# Designing a minibinder against 3-aminobutyryl-CoA ammonia lyase

The target is bacterial 3-aminobutyryl-CoA ammonia lyase.

Target sequence: MVRESVLRYRMNKGHYAGGVVQPNIHLDIYGDVGTELCVLQDGDESLFASYENVEFLAPVYEGDYIEARGRIVKVGNSSRRCEFETYKVATPARRNGKPDAAESDVDVLDPPVLVARAVGTLVVKKPLQRGVQPSGVVKNRWD

Starting binder: SDVYLLYEDDKLRVYDDDTEELVFSVDSNDKNGIWMLKVSDGYVYVYRIDGKTATLIAKAPYKEH

Backbone model:
Amino acid sequence: MVRESVLRYRMNKGHYAGGVVQPNIHLDIYGDVGTELCVLQDGDESLFASYENVEFLAPVYEGDYIEARGRIVKVGNSSRRCEFETYKVATPARRNGKPDAAESDVDVLDPPVLVARAVGTLVVKKPLQRGVQPSGVVKNRWD
Amino acid sequence: SDVYLLYEDDKLRVYDDDTEELVFSVDSNDKNGIWMLKVSDGYVYVYRIDGKTATLIAKAPYKEH
Repeated sequence: MVRESVLRYRMNKGHYAGGVVQPNIHLDIYGDVGTELCVLQDGDESLFASYENVEFLAPVYEGDYIEARGRIVKVGNSSRRCEFETYKVATPARRNGKPDAAESDVDVLDPPVLVARAVGTLVVKKPLQRGVQPSGVVKNRWD
Repeated sequence: SDVYLLYEDDKLRVYDDDTEELVFSVDSNDKNGIWMLKVSDGYVYVYRIDGKTATLIAKAPYKEH
């Protein structure tokens, strides 16, 4: 069964002029998403990840809210091939065509905007593979 | 056939996932690097990624099976 990991972040700090967040932030977050996937698949955080495809489709800015998603698409002997996506789900209203909005106003984006995606591989060496874990990692505990 | 990459003992090591055998290794002191691995035209390639830039680190013969 394909498992999914979803992490949400607010971009609290830009890295470049205009508040642009450096694109490597997506890859750092995918490390965390992939680690959770390997915890669910194998009971181990994995040792290392490499990518085979990385796309930065749109910039992310300070104050944006993003959602990163990942899933395992292939289970090898030691490798776990994952697909990752990042969506911008909310953005400051002043950056969204509303220059007169209050500084604290934020627009929820519907649909969310796909801003990055990647295909990468995490590795869990065979002696560390403990089988599929319980589904105790729950994305929403209010239901 | 798939390959995977591990950073171990100040080296980048590429393994065949089916056989678990080492394909090649190259020295690296960048334990925090972000790596891209591609297989094409009888070779496996390792790149270092920095934002939108990918720099070739090494390549070696590798026959998919």

All structures and binding effects described here are computed rather than measured.

## Design 1: K38W

Each design is compared with the reference, the best binder so far, which at first is the starting sequence. Binder K38, on strand 4, only grazes target E52. Which label fits K38W: beneficial, detrimental, or neutral?

Prediction: Detrimental. The tryptophan also just grazes E52, while binder M36 loses its packing against target V54. The large ring seems to unsettle a neighbor without adding anything useful, and K38 stays.

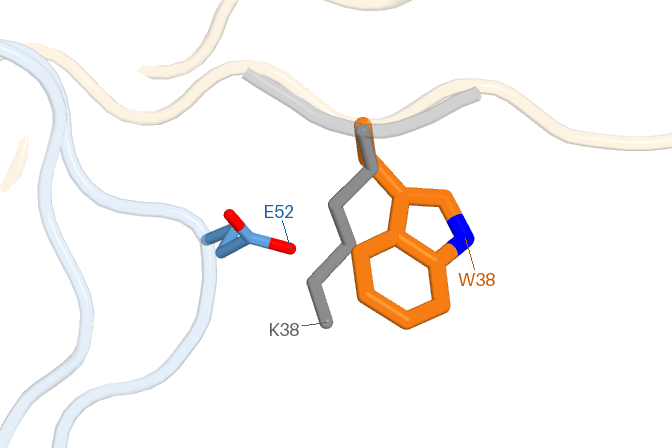
K38W beside target E52, with the old side chain in gray, the new one in orange and the target in blue. The close-ups each come from a single predicted structure, whose polar contacts are dashed; the text goes by what most predictions agree on, which may be fewer bonds.

## Design 2: D50Q

Binder D50, on strand 5, makes marginal contact with target N24. Is binding preserved, improved, or reduced following D50Q?

Prediction: Preserved. The glutamine finds no lasting partner. Elsewhere, binder D2 gains a salt bridge to target R81, and binder M36 slips off target V54. The charge at position 50 appears dispensable here, but a tie leaves the reference unchanged.

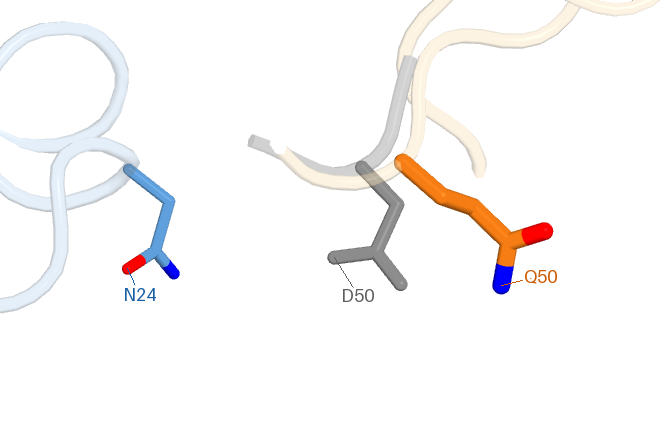
D50Q with target N24.

## Design 3: E8P+M36R

Binder E8, on strand 1, forms a salt bridge with target K125. Binder M36, on strand 4, rests against target Y51, E52 and V54. True or false: E8P+M36R would outperform the reference in binding the target.

Prediction: False, it would underperform by a wide margin. The binder cannot be placed reliably on the target, and both mutations are dropped. Proline may disrupt the strand's hydrogen bonding, and arginine may bring charge into a partly nonpolar patch, but their effects cannot be separated.

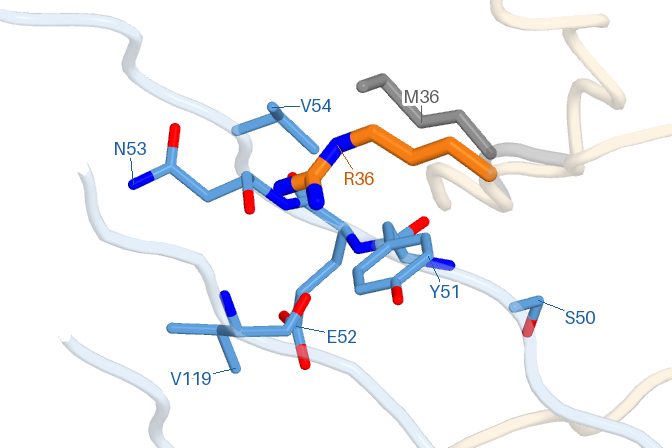
M36R laid onto the reference pose, among target S50, Y51, E52, N53, V54 and V119.

## Design 4: E8K

This mutation reverses the charge of binder E8, the partner of target K125. What does E8K do to the interaction?

Prediction: Nothing notable; the interaction holds. The salt bridge disappears, and the lysine makes no consistent contact. That bridge probably contributes little, as is common for charge pairs exposed to water. The reference keeps E8.

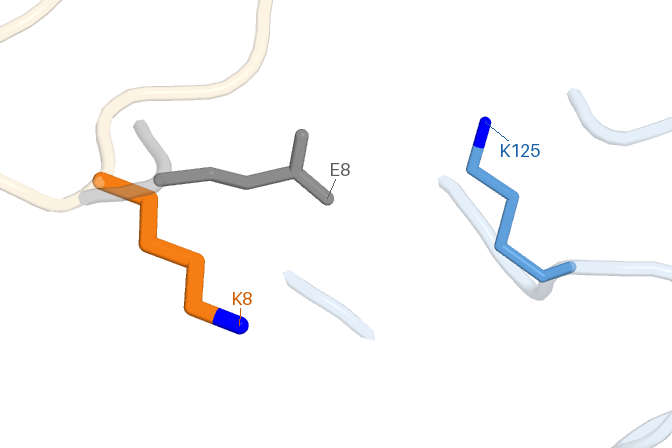
E8K with target K125.

## Design 5: L5Y

Binder L5, on strand 1, lightly brushes target S50 and V123. Is L5Y beneficial, detrimental, or neutral?

Prediction: Strongly detrimental. No dependable bound arrangement emerges, so L5 stays. Its faint target contacts do not explain so large a loss, though the bigger, more polar tyrosine may fit poorly within the binder or at the interface.

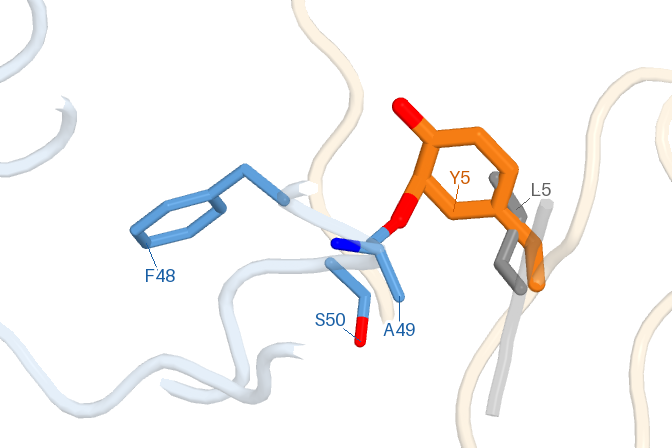
L5Y near target F48, A49 and S50.

## Design 6: M36F

Binder M36 lays a flexible side chain across target Y51, E52 and V54. Does M36F leave binding preserved, improved, or reduced?

Prediction: Reduced. The ring still meets Y51 and E52 but touches target N53 instead of V54, and the backbone of binder G51 loses its hydrogen bond to target N24. Methionine, which is retained, probably follows this surface better than a rigid ring can.

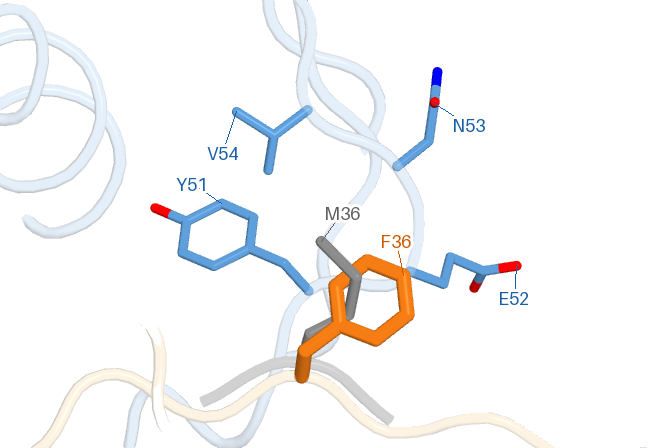
M36F with target Y51, E52, N53 and V54.

## Design 7: D2Y

Binder D2, in the N-terminal loop, forms a salt bridge with target K74. True or false: D2Y would bind the target better than the reference.

Prediction: True, it would outperform it. The tyrosine hydrogen-bonds to target E52 and T121 and lies against S79, R81 and T121. A broad ring with a polar tip seems to offer this patch more than the salt bridge does. D2Y is carried forward in the new reference.

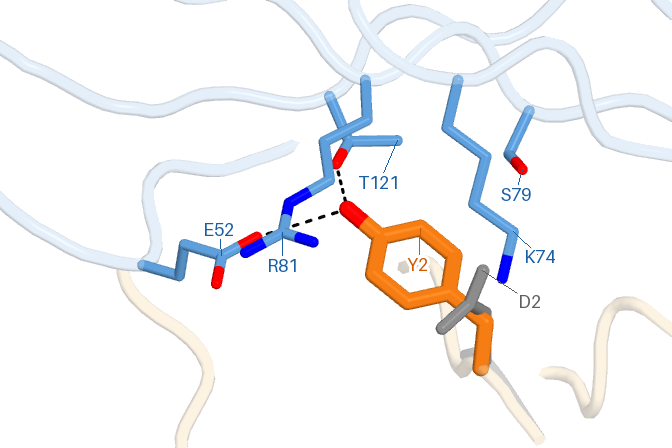
D2Y among target E52, K74, S79, R81 and T121.

## Design 8: D10G

Binder D10 sits in a loop and has no stable contact with the target. What does D10G do to the interaction?

Prediction: It loosens the interaction. Glycine has no target partner either, but binder D18 loses its backbone hydrogen bond to target N77. The effect is presumably indirect, perhaps through a more mobile loop. D10 is kept.

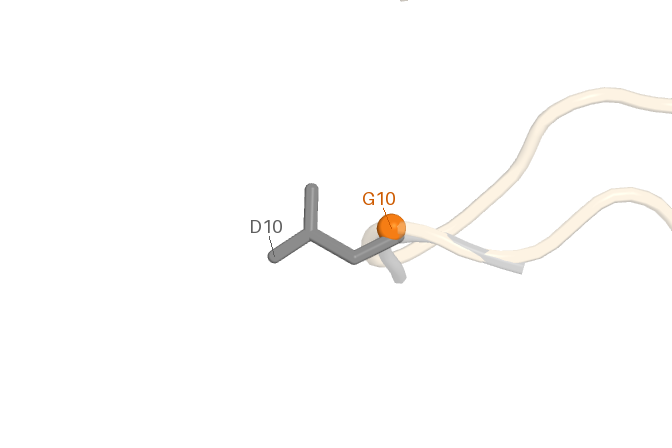
D10G, with no target residue close enough to show.

## Design 9: G33A

Binder G33, in the loop just before strand 4, makes no persistent target contact. Which label fits G33A: beneficial, detrimental, or neutral?

Prediction: Highly detrimental. Alanine does not engage the target either. Binder I49 gains packing against target L27, but binder E20 loses its hydrogen bond to target S78, and binder M36 leaves target V54. The loop may need a backbone shape or tight clearance that suits glycine, which stays.

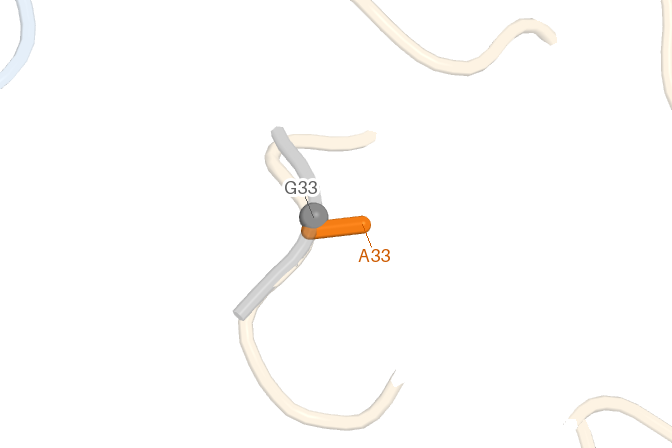
G33A, with no target residue within drawing distance.

## Design 10: Y2R+G51L

Binder Y2 contacts target E52, S79, R81 and T121, while the backbone of binder loop residue G51 hydrogen-bonds to target N24. Is binding preserved, improved, or reduced following Y2R+G51L?

Prediction: Greatly reduced. Arginine gives up the tyrosine's contacts and puts a positive charge near target K74. Leucine trades the backbone bond for packing against target P23 and N24. Binder M36 and K52 also lose touch with target V54 and F56, respectively. Charge repulsion is a plausible cause, although this design isolates neither mutation. Both are discarded.

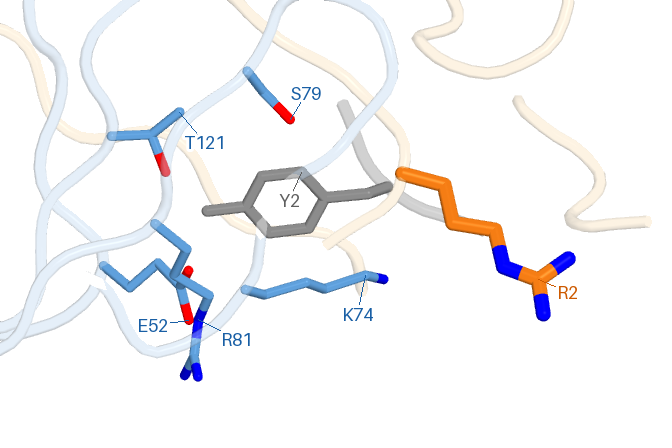
Y2R among target E52, K74, S79, R81 and T121.

## Design 11: Y4I+A54K

Binder Y4, on strand 1, lies against target S78, S79 and V123. Binder A54, on strand 6, has no regular target partner. True or false: Y4I+A54K would outperform the reference.

Prediction: True, it would bind better. Isoleucine keeps the contacts with S79 and V123, and the lysine remains unengaged. Binder L5 now meets target S50, binder D17 shifts its packing from target G76 to S79, and binder E20 loses its hydrogen bond to target S78.

A compact, strand-favoring isoleucine may let neighboring residues settle closer, but an indirect benefit from A54K cannot be excluded. Both join D2Y in the reference.

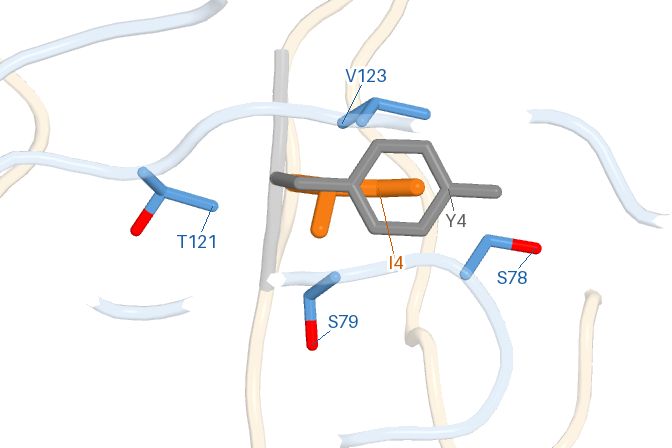
Y4I with target S78, S79, T121 and V123.

## Design 12: D18Y

Binder D18, in a loop, hydrogen-bonds through its backbone to target N77. What does D18Y do to the interaction?

Prediction: It loosens the interaction. The backbone bond survives, but the ring adds no contact, and binder L5 comes away from target S50. The local contacts offer no clear explanation. D18 remains.

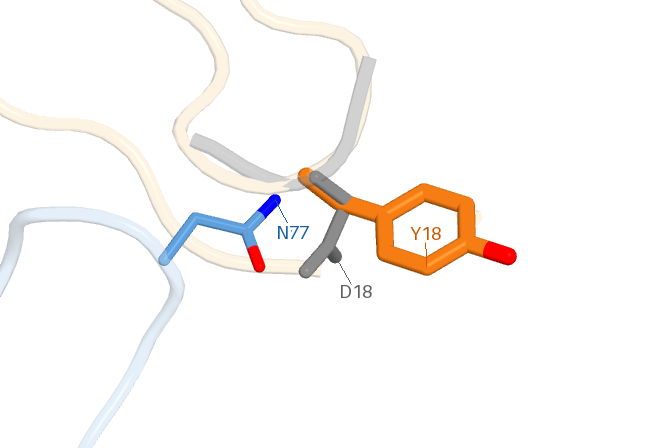
D18Y with target N77.

## Design 13: L37S

Binder L37, on strand 4, leans on target S50 and pairs backbone to backbone with target Y51. Is L37S beneficial, detrimental, or neutral?

Prediction: Neutral. Serine loses the S50 packing but keeps the backbone bond, which may explain the tolerance. Strand 1 also adjusts: binder I4 and L6 leave target V123 for T121 and A49, respectively, and binder L5 gains a backbone hydrogen bond to target S50. The reference is unchanged.

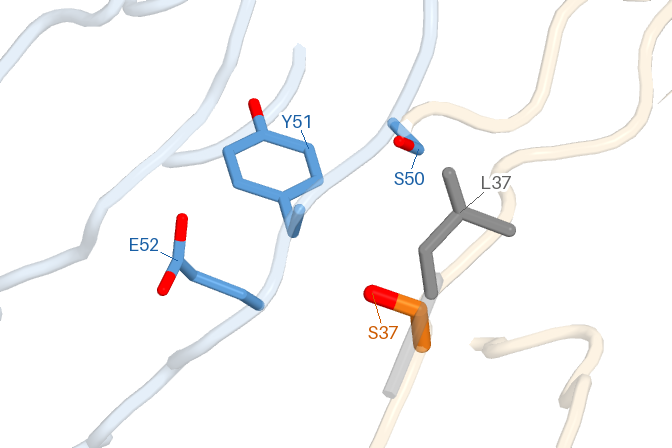
L37S with target S50, Y51 and E52.

## Design 14: G51I

Binder G51 reaches target N24 through a backbone hydrogen bond. Is binding preserved, improved, or reduced following G51I?

Prediction: Preserved. Isoleucine replaces that bond with packing against target P23, N24 and F56. However, binder I34, M36 and D50 lose their respective contacts with target L27, V54 and N24. Gains and losses appear to cancel, and G51 stays. This tolerance for bulk suggests, without proving, that Y2R is the costlier half of Y2R+G51L.

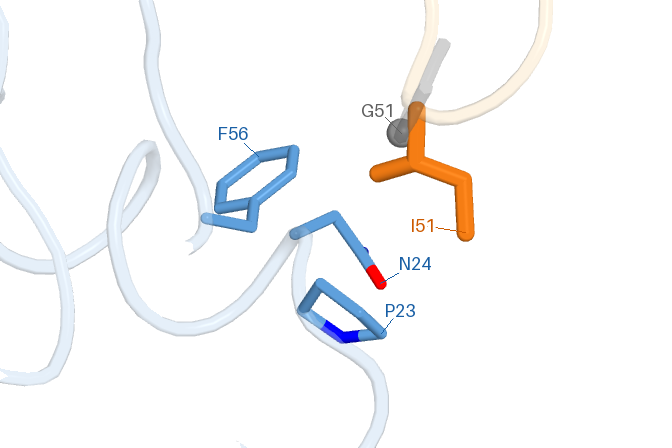
G51I with target P23, N24 and F56.

## Design 15: L37F

Binder L37 touches target S50 and shares a backbone hydrogen bond with target Y51. True or false: L37F would outperform the reference in binding the target.

Prediction: True, it would outperform it. Phenylalanine keeps the backbone pairing and packs against target E52. Binder S1 and L5 gain backbone hydrogen bonds to target K74 and S50, respectively. Binder Y2 moves onto K74, giving up its packing with target S79 and R81 and its hydrogen bond to T121.

Since serine merely ties with leucine here, the benefit probably comes from the ring's contact and the accompanying N-terminal shift. L37F enters the reference.

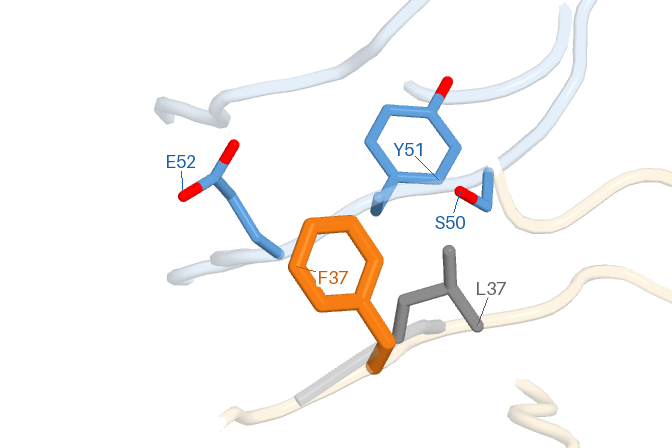
L37F with target S50, Y51 and E52.

## Design 16: S1D+F37L

The backbone of binder S1, at the chain's tip, bonds to target K74, while binder F37 contacts target Y51 and E52. What does S1D+F37L do to the interaction?

Prediction: It loosens the interaction greatly. Despite its opposite charge, the aspartate hardly reaches K74. Leucine keeps the Y51 bond and returns to target S50. Binder Y2 regains target S79 and R81, binder L6 moves from target A49 to V123, and binder L5 loses its backbone bond to S50. Undoing L37F likely explains part of the loss, and S1D may add to it. Neither mutation is kept.

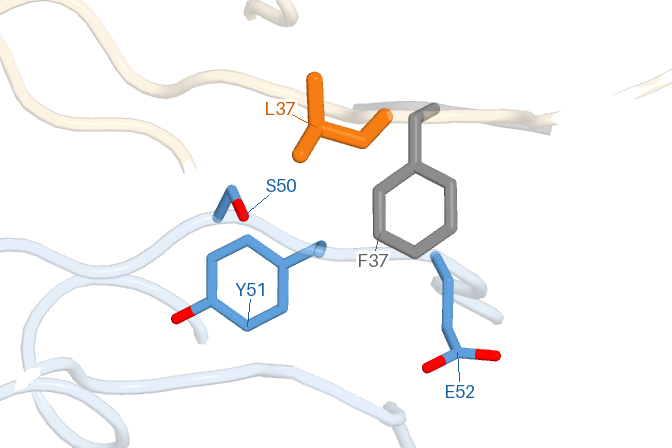
F37L with target S50, Y51 and E52.

## Design 17: M36E

In the current reference, binder M36 spans target Y51, E52, N53 and V54. Which label fits M36E: beneficial, detrimental, or neutral?

Prediction: Strongly detrimental. Glutamate still lies against Y51 and E52 and hydrogen-bonds to the backbone of V54. Binder I49 gains contact with V54, while binder D50 loses its hydrogen bond to target N24. The new contacts probably cannot repay the cost of partly burying a negative charge beside E52. M36 stays.

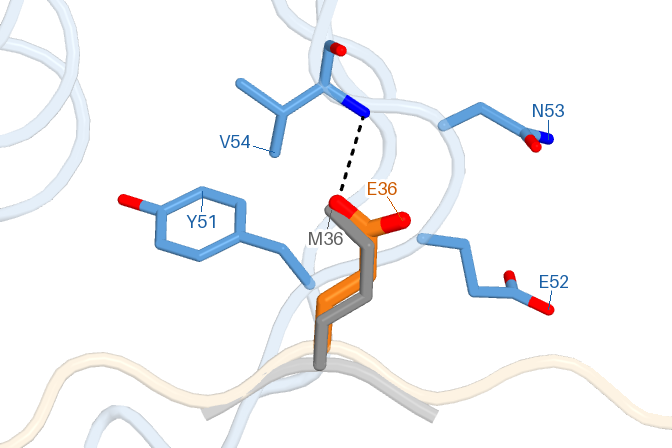
M36E with target Y51, E52, N53 and V54.

## Design 18: L5K+L6V

On strand 1, binder L5 both packs against target S50 and forms a backbone hydrogen bond with it. Binder L6 covers target L47 and A49. Is binding preserved, improved, or reduced following L5K+L6V?

Prediction: Sharply reduced. The binder's position on the target becomes uncertain, and the pair is dropped. Lysine may introduce a poorly tolerated charge, and valine may be too short for the nonpolar patch. Either or both could be responsible.

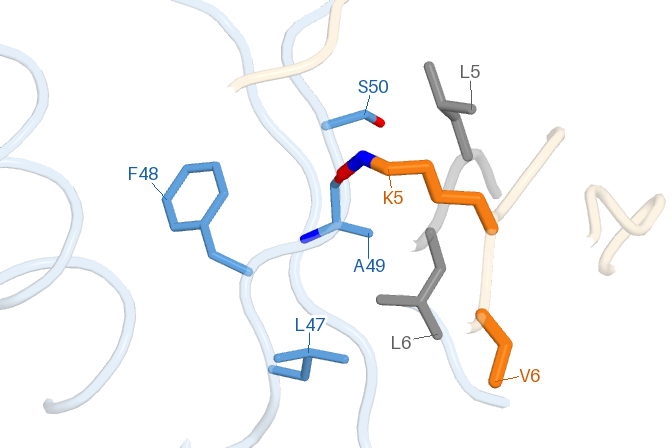
L5K+L6V with target L47, F48, A49 and S50.

## The final design: D2Y+Y4I+L37F+A54K

Design 15 is the best overall. Its interface is modelled with confidence, and it is predicted to bind far better than the starting binder.

Final sequence: SYVILLYEDDKLRVYDDDTEELVFSVDSNDKNGIWMFKVSDGYVYVYRIDGKTKTLIAKAPYKEH

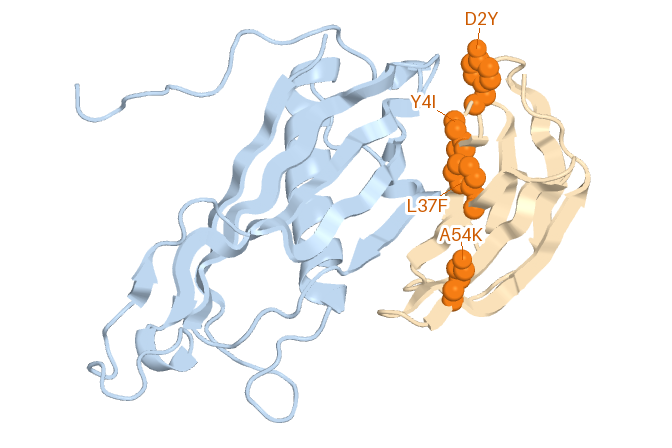
The final complex, with the target in pale blue, the binder in pale orange and side chains that differ from the start as orange spheres.

## What this target wants from a binder

The predictions favor a strand that pairs with the backbone of target Y51, as binder W35 and F37 do. Along it, binder I34 covers target L27 and Y51, position 36 does best with flexible, uncharged methionine, and position 37 benefits from an aromatic ring against target E52.

On binder strand 1, they favor aliphatic side chains: I4 (tested only alongside A54K) against target S79 and V123, L5 against S50, and L6 against L47 and A49. Tyrosine is preferred at binder position 2, near target K74. Binder D17 hydrogen-bonds with target N77 through S79, though no design tests it. The charges at binder positions 8 and 50 appear less important, and position 51 tolerates isoleucine.

The predictions argue against phenylalanine or glutamate at binder position 36 and tyrosine at 5 or 18. Less certainly, because the evidence comes from paired mutations, they also disfavor positive charge at 2, 5 or 36. Finally, they favor keeping binder G33 and D10, loop residues that seem to support the interface without steadily touching the target.